Mutating a minibinder against ribulose-phosphate 3-epimerase

The target is ribulose-phosphate 3-epimerase, a pentose phosphate pathway enzyme, here from a bacterium of the candidate phyla. The site is mostly helical, with a hydrophobic patch bordered by charged side chains.

Target sequence: MLEIFPTILTDDPEELEEKIRVLEIVGRSKKVHLDIIDGEFVENRTVSLEAVAGVETTLSLDIHLMVVEPVLWIERALACGPERIIGHIEKMEDQDAYIKKVIGTGLRAGLAVDLETPIEKIDPMVTSEVDVVFLMGVRAGFGGQEFNRIVLDKVEKLVQIRDAEGASFKILVDGGVNAENVKEIEQAGANEVAVGHDFEQVKDLYGN

Starting binder, 72 residues: SPLDEFRERAREFGSNSSEAEVRAFIREFFEEVDDYGIYDLVDFAAIGALYLDNFSQRELVDMFAETYAELN

Co-folded model of the target and the binder:
Amino acid sequence: MLEIFPTILTDDPEELEEKIRVLEIVGRSKKVHLDIIDGEFVENRTVSLEAVAGVETTLSLDIHLMVVEPVLWIERALACGPERIIGHIEKMEDQDAYIKKVIGTGLRAGLAVDLETPIEKIDPMVTSEVDVVFLMGVRAGFGGQEFNRIVLDKVEKLVQIRDAEGASFKILVDGGVNAENVKEIEQAGANEVAVGHDFEQVKDLYGN
Amino acid sequence: SPLDEFRERAREFGSNSSEAEVRAFIREFFEEVDDYGIYDLVDFAAIGALYLDNFSQRELVDMFAETYAELN
């Protein structure tokens, strides 16, 4: 069954808190996917991890780090009480060191790949330890972009790699996911999707 | 747009309404307008705070989310 995460991308701590509050009251998800951008990975900046840590919530947090050198962000992310920390490989010096450090905290670890980054840049030595390989369906860092179908080829290739290696990582797609494309994304082999504005419409397709 | 539609209705509904009247207004809006996402509720509350001035934006967020949950 496809897991559907509502996602929040904002630079406003009040908006962050309000969106979390809406999700809690409406009750259609127990999880939220939070985008963290440092202003250096791309020319955009979100709320800080300190602002996230200041929000009391019953939701399980999935933290998506679009930052330079994600290993340096793990302790700050841990303070938020997340279940999983996902780092982008494009500005990550050592994928194995990142994964081992996240797992060493007791949390699940993920690696994210931007739209134009080939999946072959993922270190094959870490695929047995990651919880999720995260694929952007748009360029990382900005909302409101249209889903790029080239990501479906990446999903299919990751399924083949996972099967060939006997690995068990999940495949997550984020960016431009909506009711018109989510079934195709699932059929390509994705296990998880992150959805912003269209979360309700996507969720409705799955009867929840 | 559903935001523009809400703005027009909130402006005409006006101030000086009780919580019960505001909740009924929100319910009617949700029953008549259906092209919005769950996060639009935050934007509706921000717009509502401009015209439904007996209530804070935080209070309106709760009213919108609770009314939405009752209908879904």

Binder helix 3 faces target K19, V22 and L23, while binder helix 4 runs from target E18 past R21 and I25 to V26 and E200. All structures and effects on binding here are a model's predictions, presumably reasonable but not measured. Mutations are always in the binder, and each trial starts from, and is compared with, the best design so far.

What does G37L+L41S+V61M do in trial 1? Loop residue G37 grazes target H197, L41 in helix 3 rests against target V22, and V61 in helix 4 meets target E18.

Result: The variant is predicted to bind much more weakly. It cannot be placed reliably on the target, so there are no contacts to explain the loss.

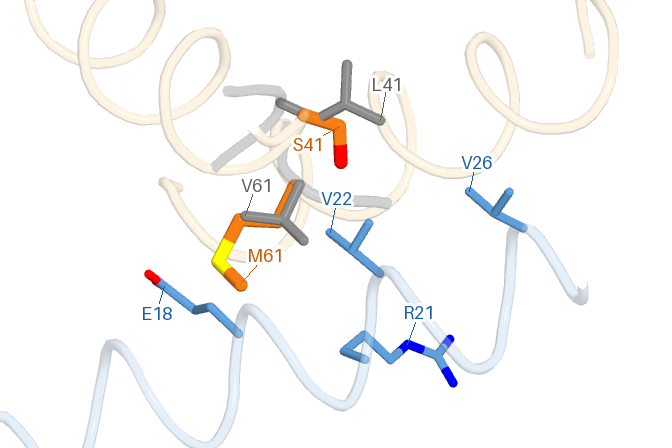
V61M and L41S overlaid on the earlier pose near target E18, R21, V22 and V26, with old side chains gray, new ones orange and target residues blue. In every panel, a dashed line is a polar contact in that particular model; some don't hold up in repeat predictions, and the text doesn't count them.

How does D40K+A69L fare in trial 2? D40 in helix 3 brushes target H197, and A69 in helix 4 just reaches target I25 and V26.

Result: The pair is expected to reduce affinity. K40 finds no lasting partner, L69 remains marginal, and binder E66 loses target I25, perhaps displaced by the larger leucine.

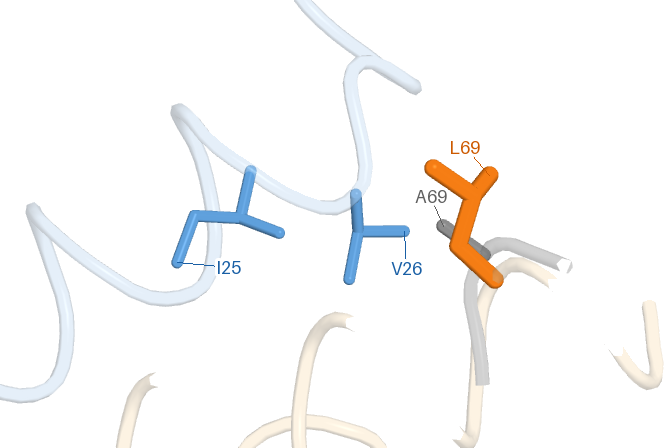
A69L beside target I25 and V26.

What follows from Y39D+Q57R+R58H in trial 3? Y39 in helix 3 hydrogen-bonds to the target's T7 backbone and touches K19, L23 and G196. In helix 4, Q57 hydrogen-bonds to target E18 and R58 forms a salt bridge with target E17.

Result: Predicted binding is about the same, and the mutations are not kept. D39 pairs with target K19 and touches H197, R57 pairs with target E18, and H58 meets target E14 and E18. The new salt bridges may offset the lost contacts and the approach of binder D43 to the like-charged target E15.

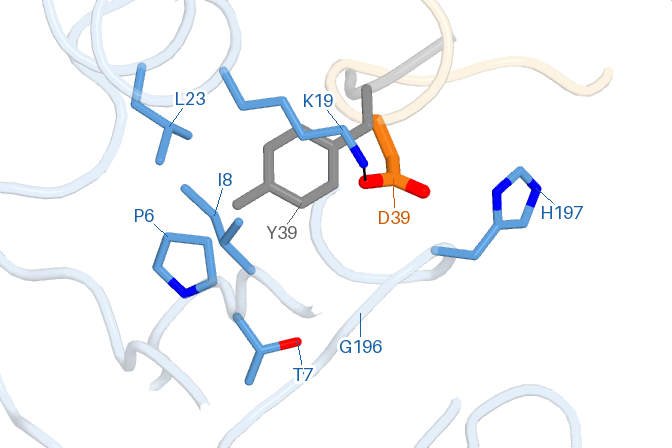
Y39D among target T7, K19, L23, G196 and H197.

And G37I+R58H, in trial 4? This enlarges the glycine near target H197 and replaces the arginine paired with target E17.

Result: The mutations are predicted to destabilize the complex. I37 lies against target H197 and H58 against target E18, which may not repay the lost salt bridge.

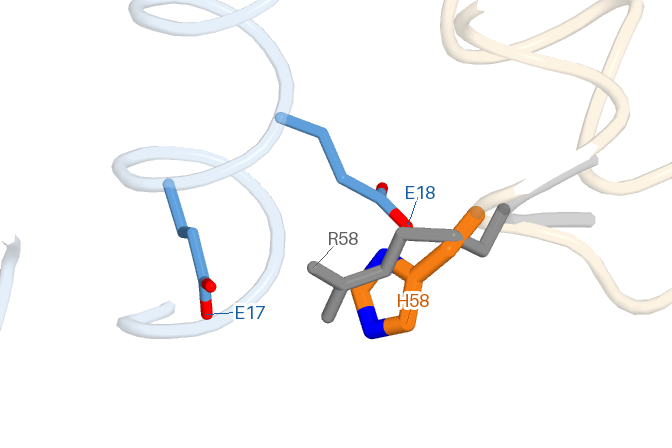
R58H with target E17 and E18.

What comes of D35G+Q57R in trial 5? Loop residue D35 has no lasting target contact, while Q57 hydrogen-bonds to target E18.

Result: This design is predicted to bind more tightly, and both mutations are carried forward. R57 forms salt bridges with target E14 and E18, although binder L41 loses target V22. A positive charge plausibly suits this acidic stretch, but D35G may also contribute.

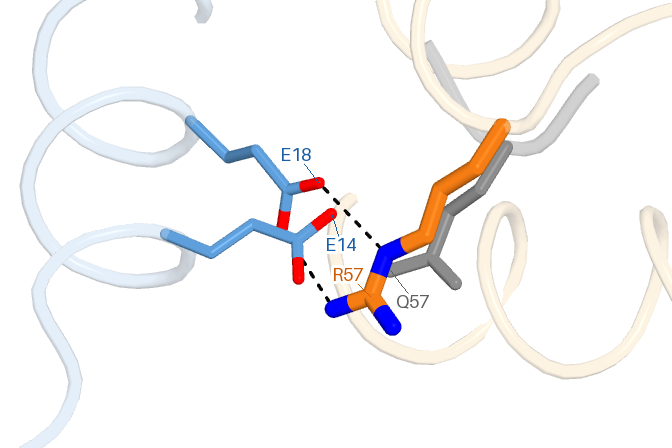
Q57R with target E14 and E18.

How does helix 4 take D62V+A65L+Y68H in trial 6? D62 forms a salt bridge with target R21 and touches I25. A65 sits against target V22 and I25, and Y68 covers target V26 and hydrogen-bonds to E200.

Result: Affinity is expected to fall sharply, and no dependable bound arrangement emerges. Crowding at position 65 and lost polar bonds are both possible causes.

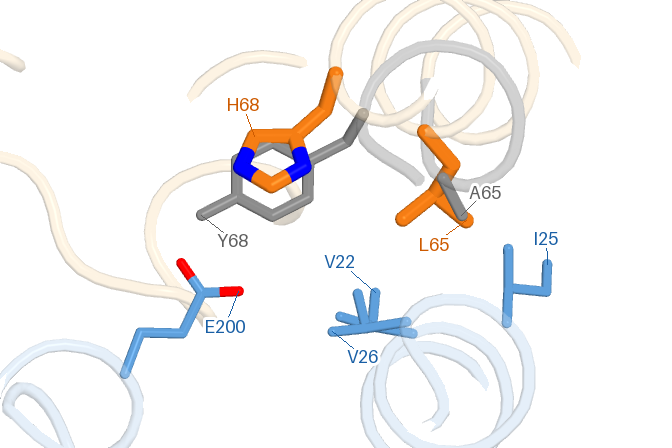
A65L and Y68H near target V22, I25, V26 and E200.

What about V61T+D62E in trial 7? It adds a hydroxyl where V61 meets target E18 and lengthens the acid facing target R21 and I25.

Result: The variant is predicted to bind more weakly. Both positions keep their partners, including the salt bridge, so the contacts leave the decline unexplained.

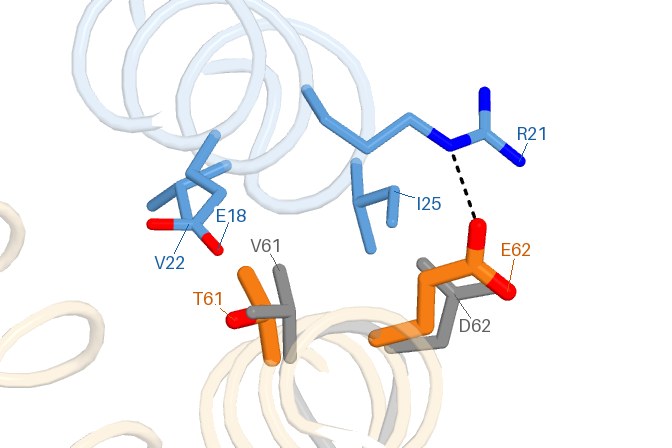
D62E and V61T near target E18, R21, V22 and I25.

Where does I38V+D62K lead in trial 8? I38 in helix 3 now touches target L23, V26 and E200, with a backbone hydrogen bond to E200. D62 pairs with target R21.

Result: These changes are expected to reduce affinity. The shorter V38 loses target L23 and the hydrogen bond, while K62 keeps target I25 but cannot pair with the positive R21. Either loss could matter.

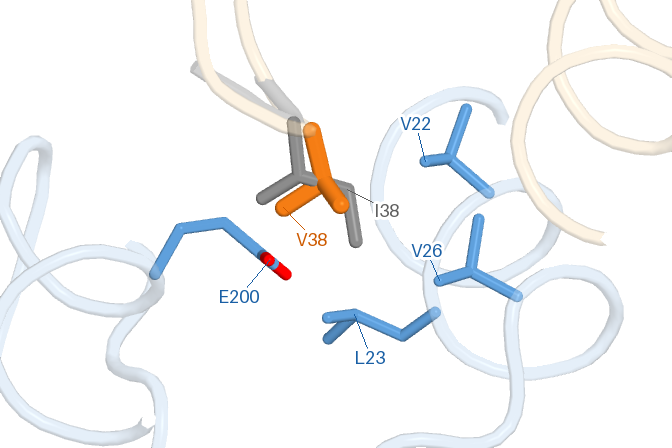
I38V among target V22, L23, V26 and E200.

What does D62Q+A65L+Y68K bring in trial 9? The original residues span the target from R21 across V22, I25 and V26 to E200.

Result: The combination is predicted to destabilize the complex greatly, leaving the binder's placement uncertain. A65L recurs from trial 6, but so does the removal of D62 and Y68, so the cause stays open.

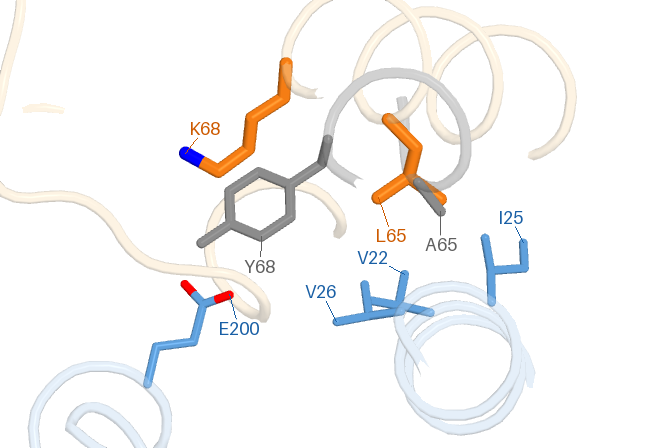
A65L and Y68K near target V22, I25, V26 and E200.

How does G37A+I38L+Y39F fare in trial 10? G37 now grazes target E200, I38 meets target L23, V26 and E200, and Y39 bonds to the target's T7 backbone beside K19 and L23.

Result: The set is expected to enhance affinity and joins the best design so far. A37 contacts target H197, L38 nestles among target V22, V26, F199 and E200, and F39 reaches target I8, K19 and L23. Better hydrophobic fit probably outweighs the lost hydrogen bonds, the loss of R57's bridge to target E14, and binder D43 nearing target E15.

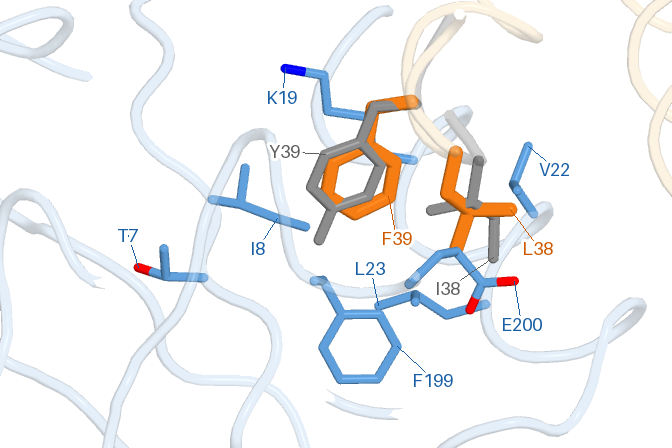
I38L and Y39F among target T7, I8, K19, V22, L23, F199 and E200.

What happens with V42A+R58D in trial 11? V42 in helix 3 lies against target E18 and K19, and R58 now sits near the similarly charged target R21.

Result: This variant is predicted to bind far more weakly. A42 only skims target E18 and V22, and D58 lies near the negative E18. Thinner packing and repulsion are likely reasons, even though binder L41 regains target V22.

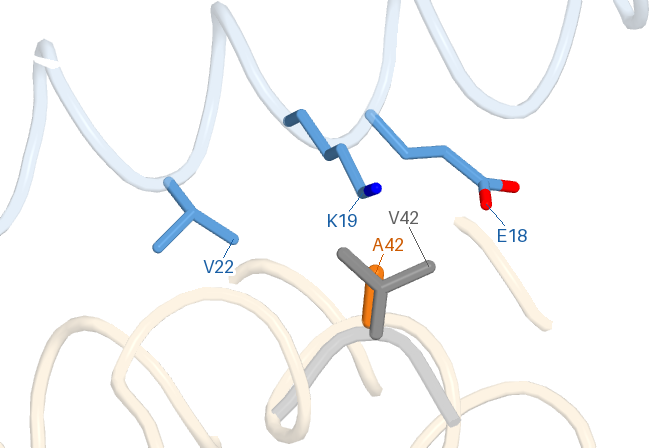
V42A beside target E18, K19 and V22.

And Y36N+A37Q+D62V, in trial 12? In the loop, Y36 brushes target Q201 and A37 meets target H197, while D62 pairs with target R21.

Result: A less stable complex is predicted. N36 grazes target E200, Q37 adds target Q201, and V62 retains only target I25. Binder L38 trades target F199 for other contacts, and F39 loses target I8. That shift or the missing salt bridge could be responsible.

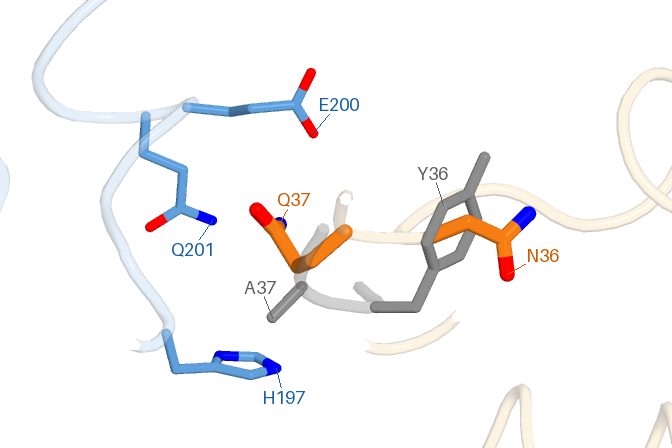
A37Q and Y36N near target H197, E200 and Q201.

What is the effect of A37L+L38W+R57V in trial 13? A37 touches target H197, L38 sits by target V22, V26 and F199, and R57 pairs with target E18.

Result: The mutations are expected to reduce affinity greatly. L37 keeps its partner, but W38 leaves target V22 and V26 for K19, L23 and the G196 backbone, and binder F39 loses target I8 and L23. Tryptophan may be too bulky, and V57 also gives up the salt bridge.

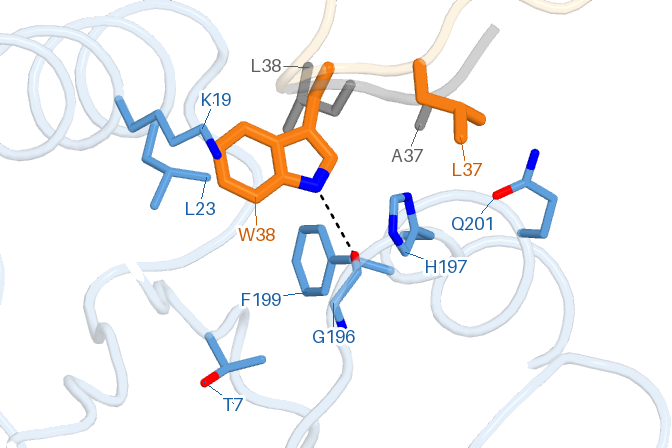
L38W and A37L near target K19, L23, G196, H197 and F199.

How about A37N+L38Y+R58Q in trial 14? A37 borders target H197, L38 occupies the hydrophobic patch, and R58 lies near target R21.

Result: Much weaker binding is predicted, despite new hydrogen bonds from N37 to target H197 and from Y38 to target E200. Q58 hardly reaches target R21. Like tryptophan, Y38 loses target V26, suggesting that large rings fit poorly here.

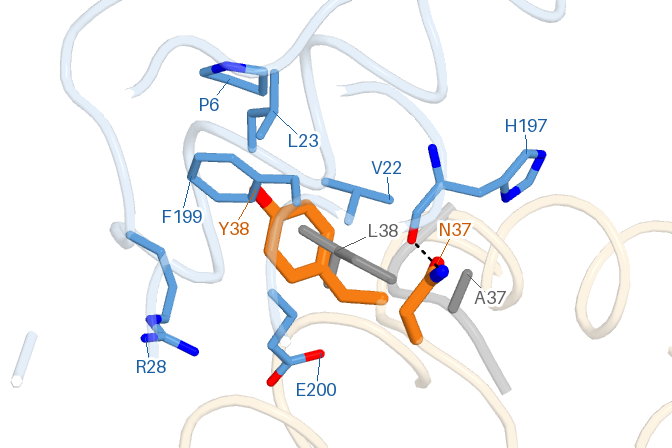
L38Y and A37N near target V22, L23, H197, F199 and E200.

What does F39Y+V42Q+Y68D do in trial 15? F39 touches target I8, K19 and L23, V42 meets target E18 and K19, and Y68 lies over target V26 and E200.

Result: The changes are predicted to destabilize the complex severely, with no trustworthy placement of the binder. Earlier designs accommodated Y39, so V42Q and Y68D are the likelier causes.

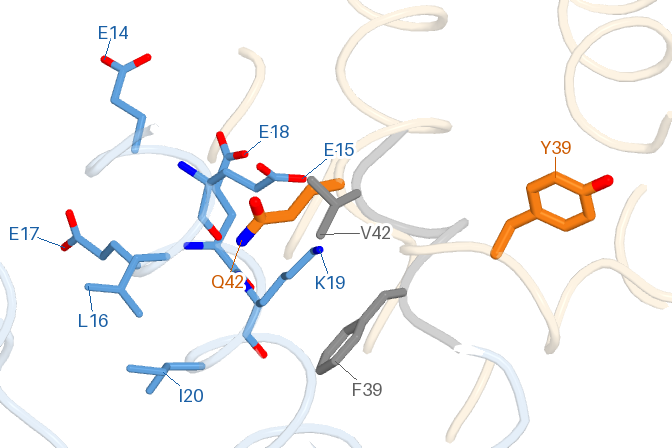
F39Y and V42Q overlaid on the earlier pose near target E15, E18 and K19.

Where does A37Y+F39M+R58K lead in trial 16? A37 contacts target H197, F39 reaches target I8, K19 and L23, and R58 neighbors target R21.

Result: The design is predicted to bind more weakly, although K58 gains a salt bridge with target E17 and Y37 keeps target H197. M39 loses target I8 and binder L38 loses target F199, hinting that this packing matters more than the added charge pair.

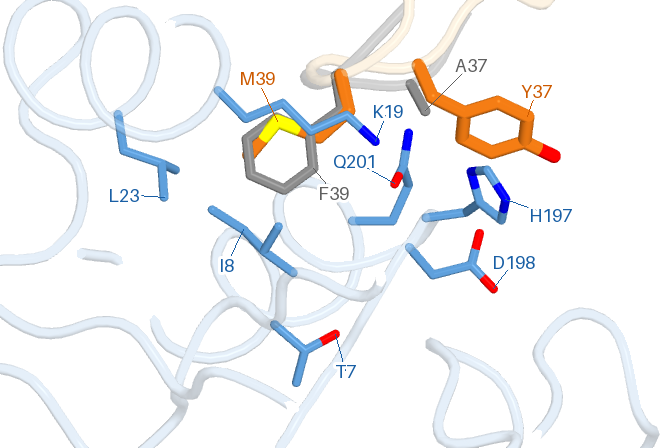
F39M and A37Y near target I8, K19, L23 and H197.

What follows from E12A+F13L in trial 17? Both residues lie in helix 1, without lasting target contact.

Result: Expected affinity is essentially unchanged, and the pair is not kept. The new side chains also stay clear of the target, which probably explains it.

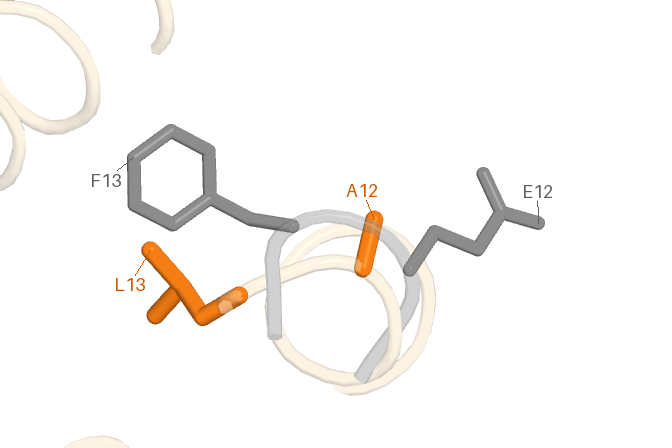
E12A and F13L, with no target residue close enough to draw.

How does R57N+E66W+A69I fare in trial 18? Along helix 4, R57 pairs with target E18, E66 leans on target I25, and A69 brushes target I25 and V26.

Result: A large drop in affinity is expected. N57 hydrogen-bonds to target E18, W66 meets target I25, and I69 presses against target I25 and V26, but binder D62 loses I25. The missing salt bridge and crowding are plausible causes.

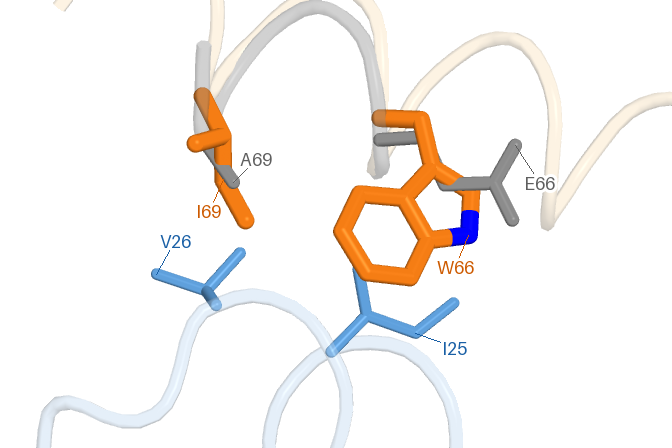
A69I and E66W beside target I25 and V26.

The best design overall comes from trial 10, carries D35G+G37A+I38L+Y39F+Q57R, and is predicted to bind more tightly than the start, with a confidently modelled interface.

Final sequence: SPLDEFRERAREFGSNSSEAEVRAFIREFFEEVDGYALFDLVDFAAIGALYLDNFSRRELVDMFAETYAELN

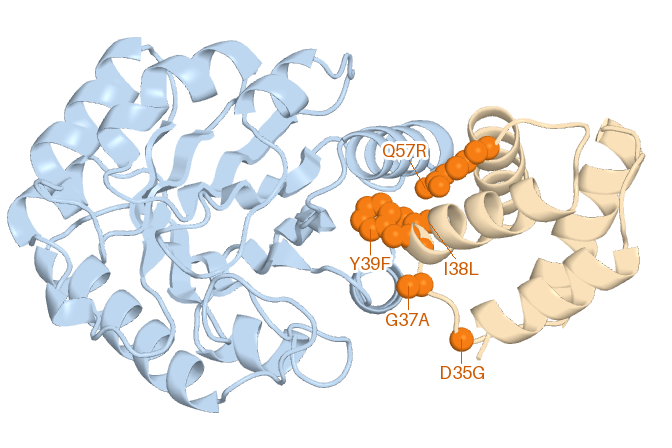
The final complex, with the target pale blue, the binder pale orange and side chains that differ from the start as orange spheres.

Because every trial combines mutations, the preferences of single positions are inferences. The predictions favor a closely fitted hydrophobic center on binder helix 3: leucine at 38 against target V22, V26 and F199, phenylalanine at 39 reaching target I8, and valine at 42, with a small alanine at loop position 37. On helix 4 they favor arginine at 57 for target E18, valine at 61, aspartate at 62 for target R21, alanine at 65, and tyrosine at 68 for target V26 and E200.

The predictions argue against large rings at 38, a smaller or polar residue at 42, an acid at 58, extra bulk at 65 or 69, and replacing D62 or Y68. They favor preserving the hydrophobic fit and its flanking salt bridges over adding new polar bonds at their expense.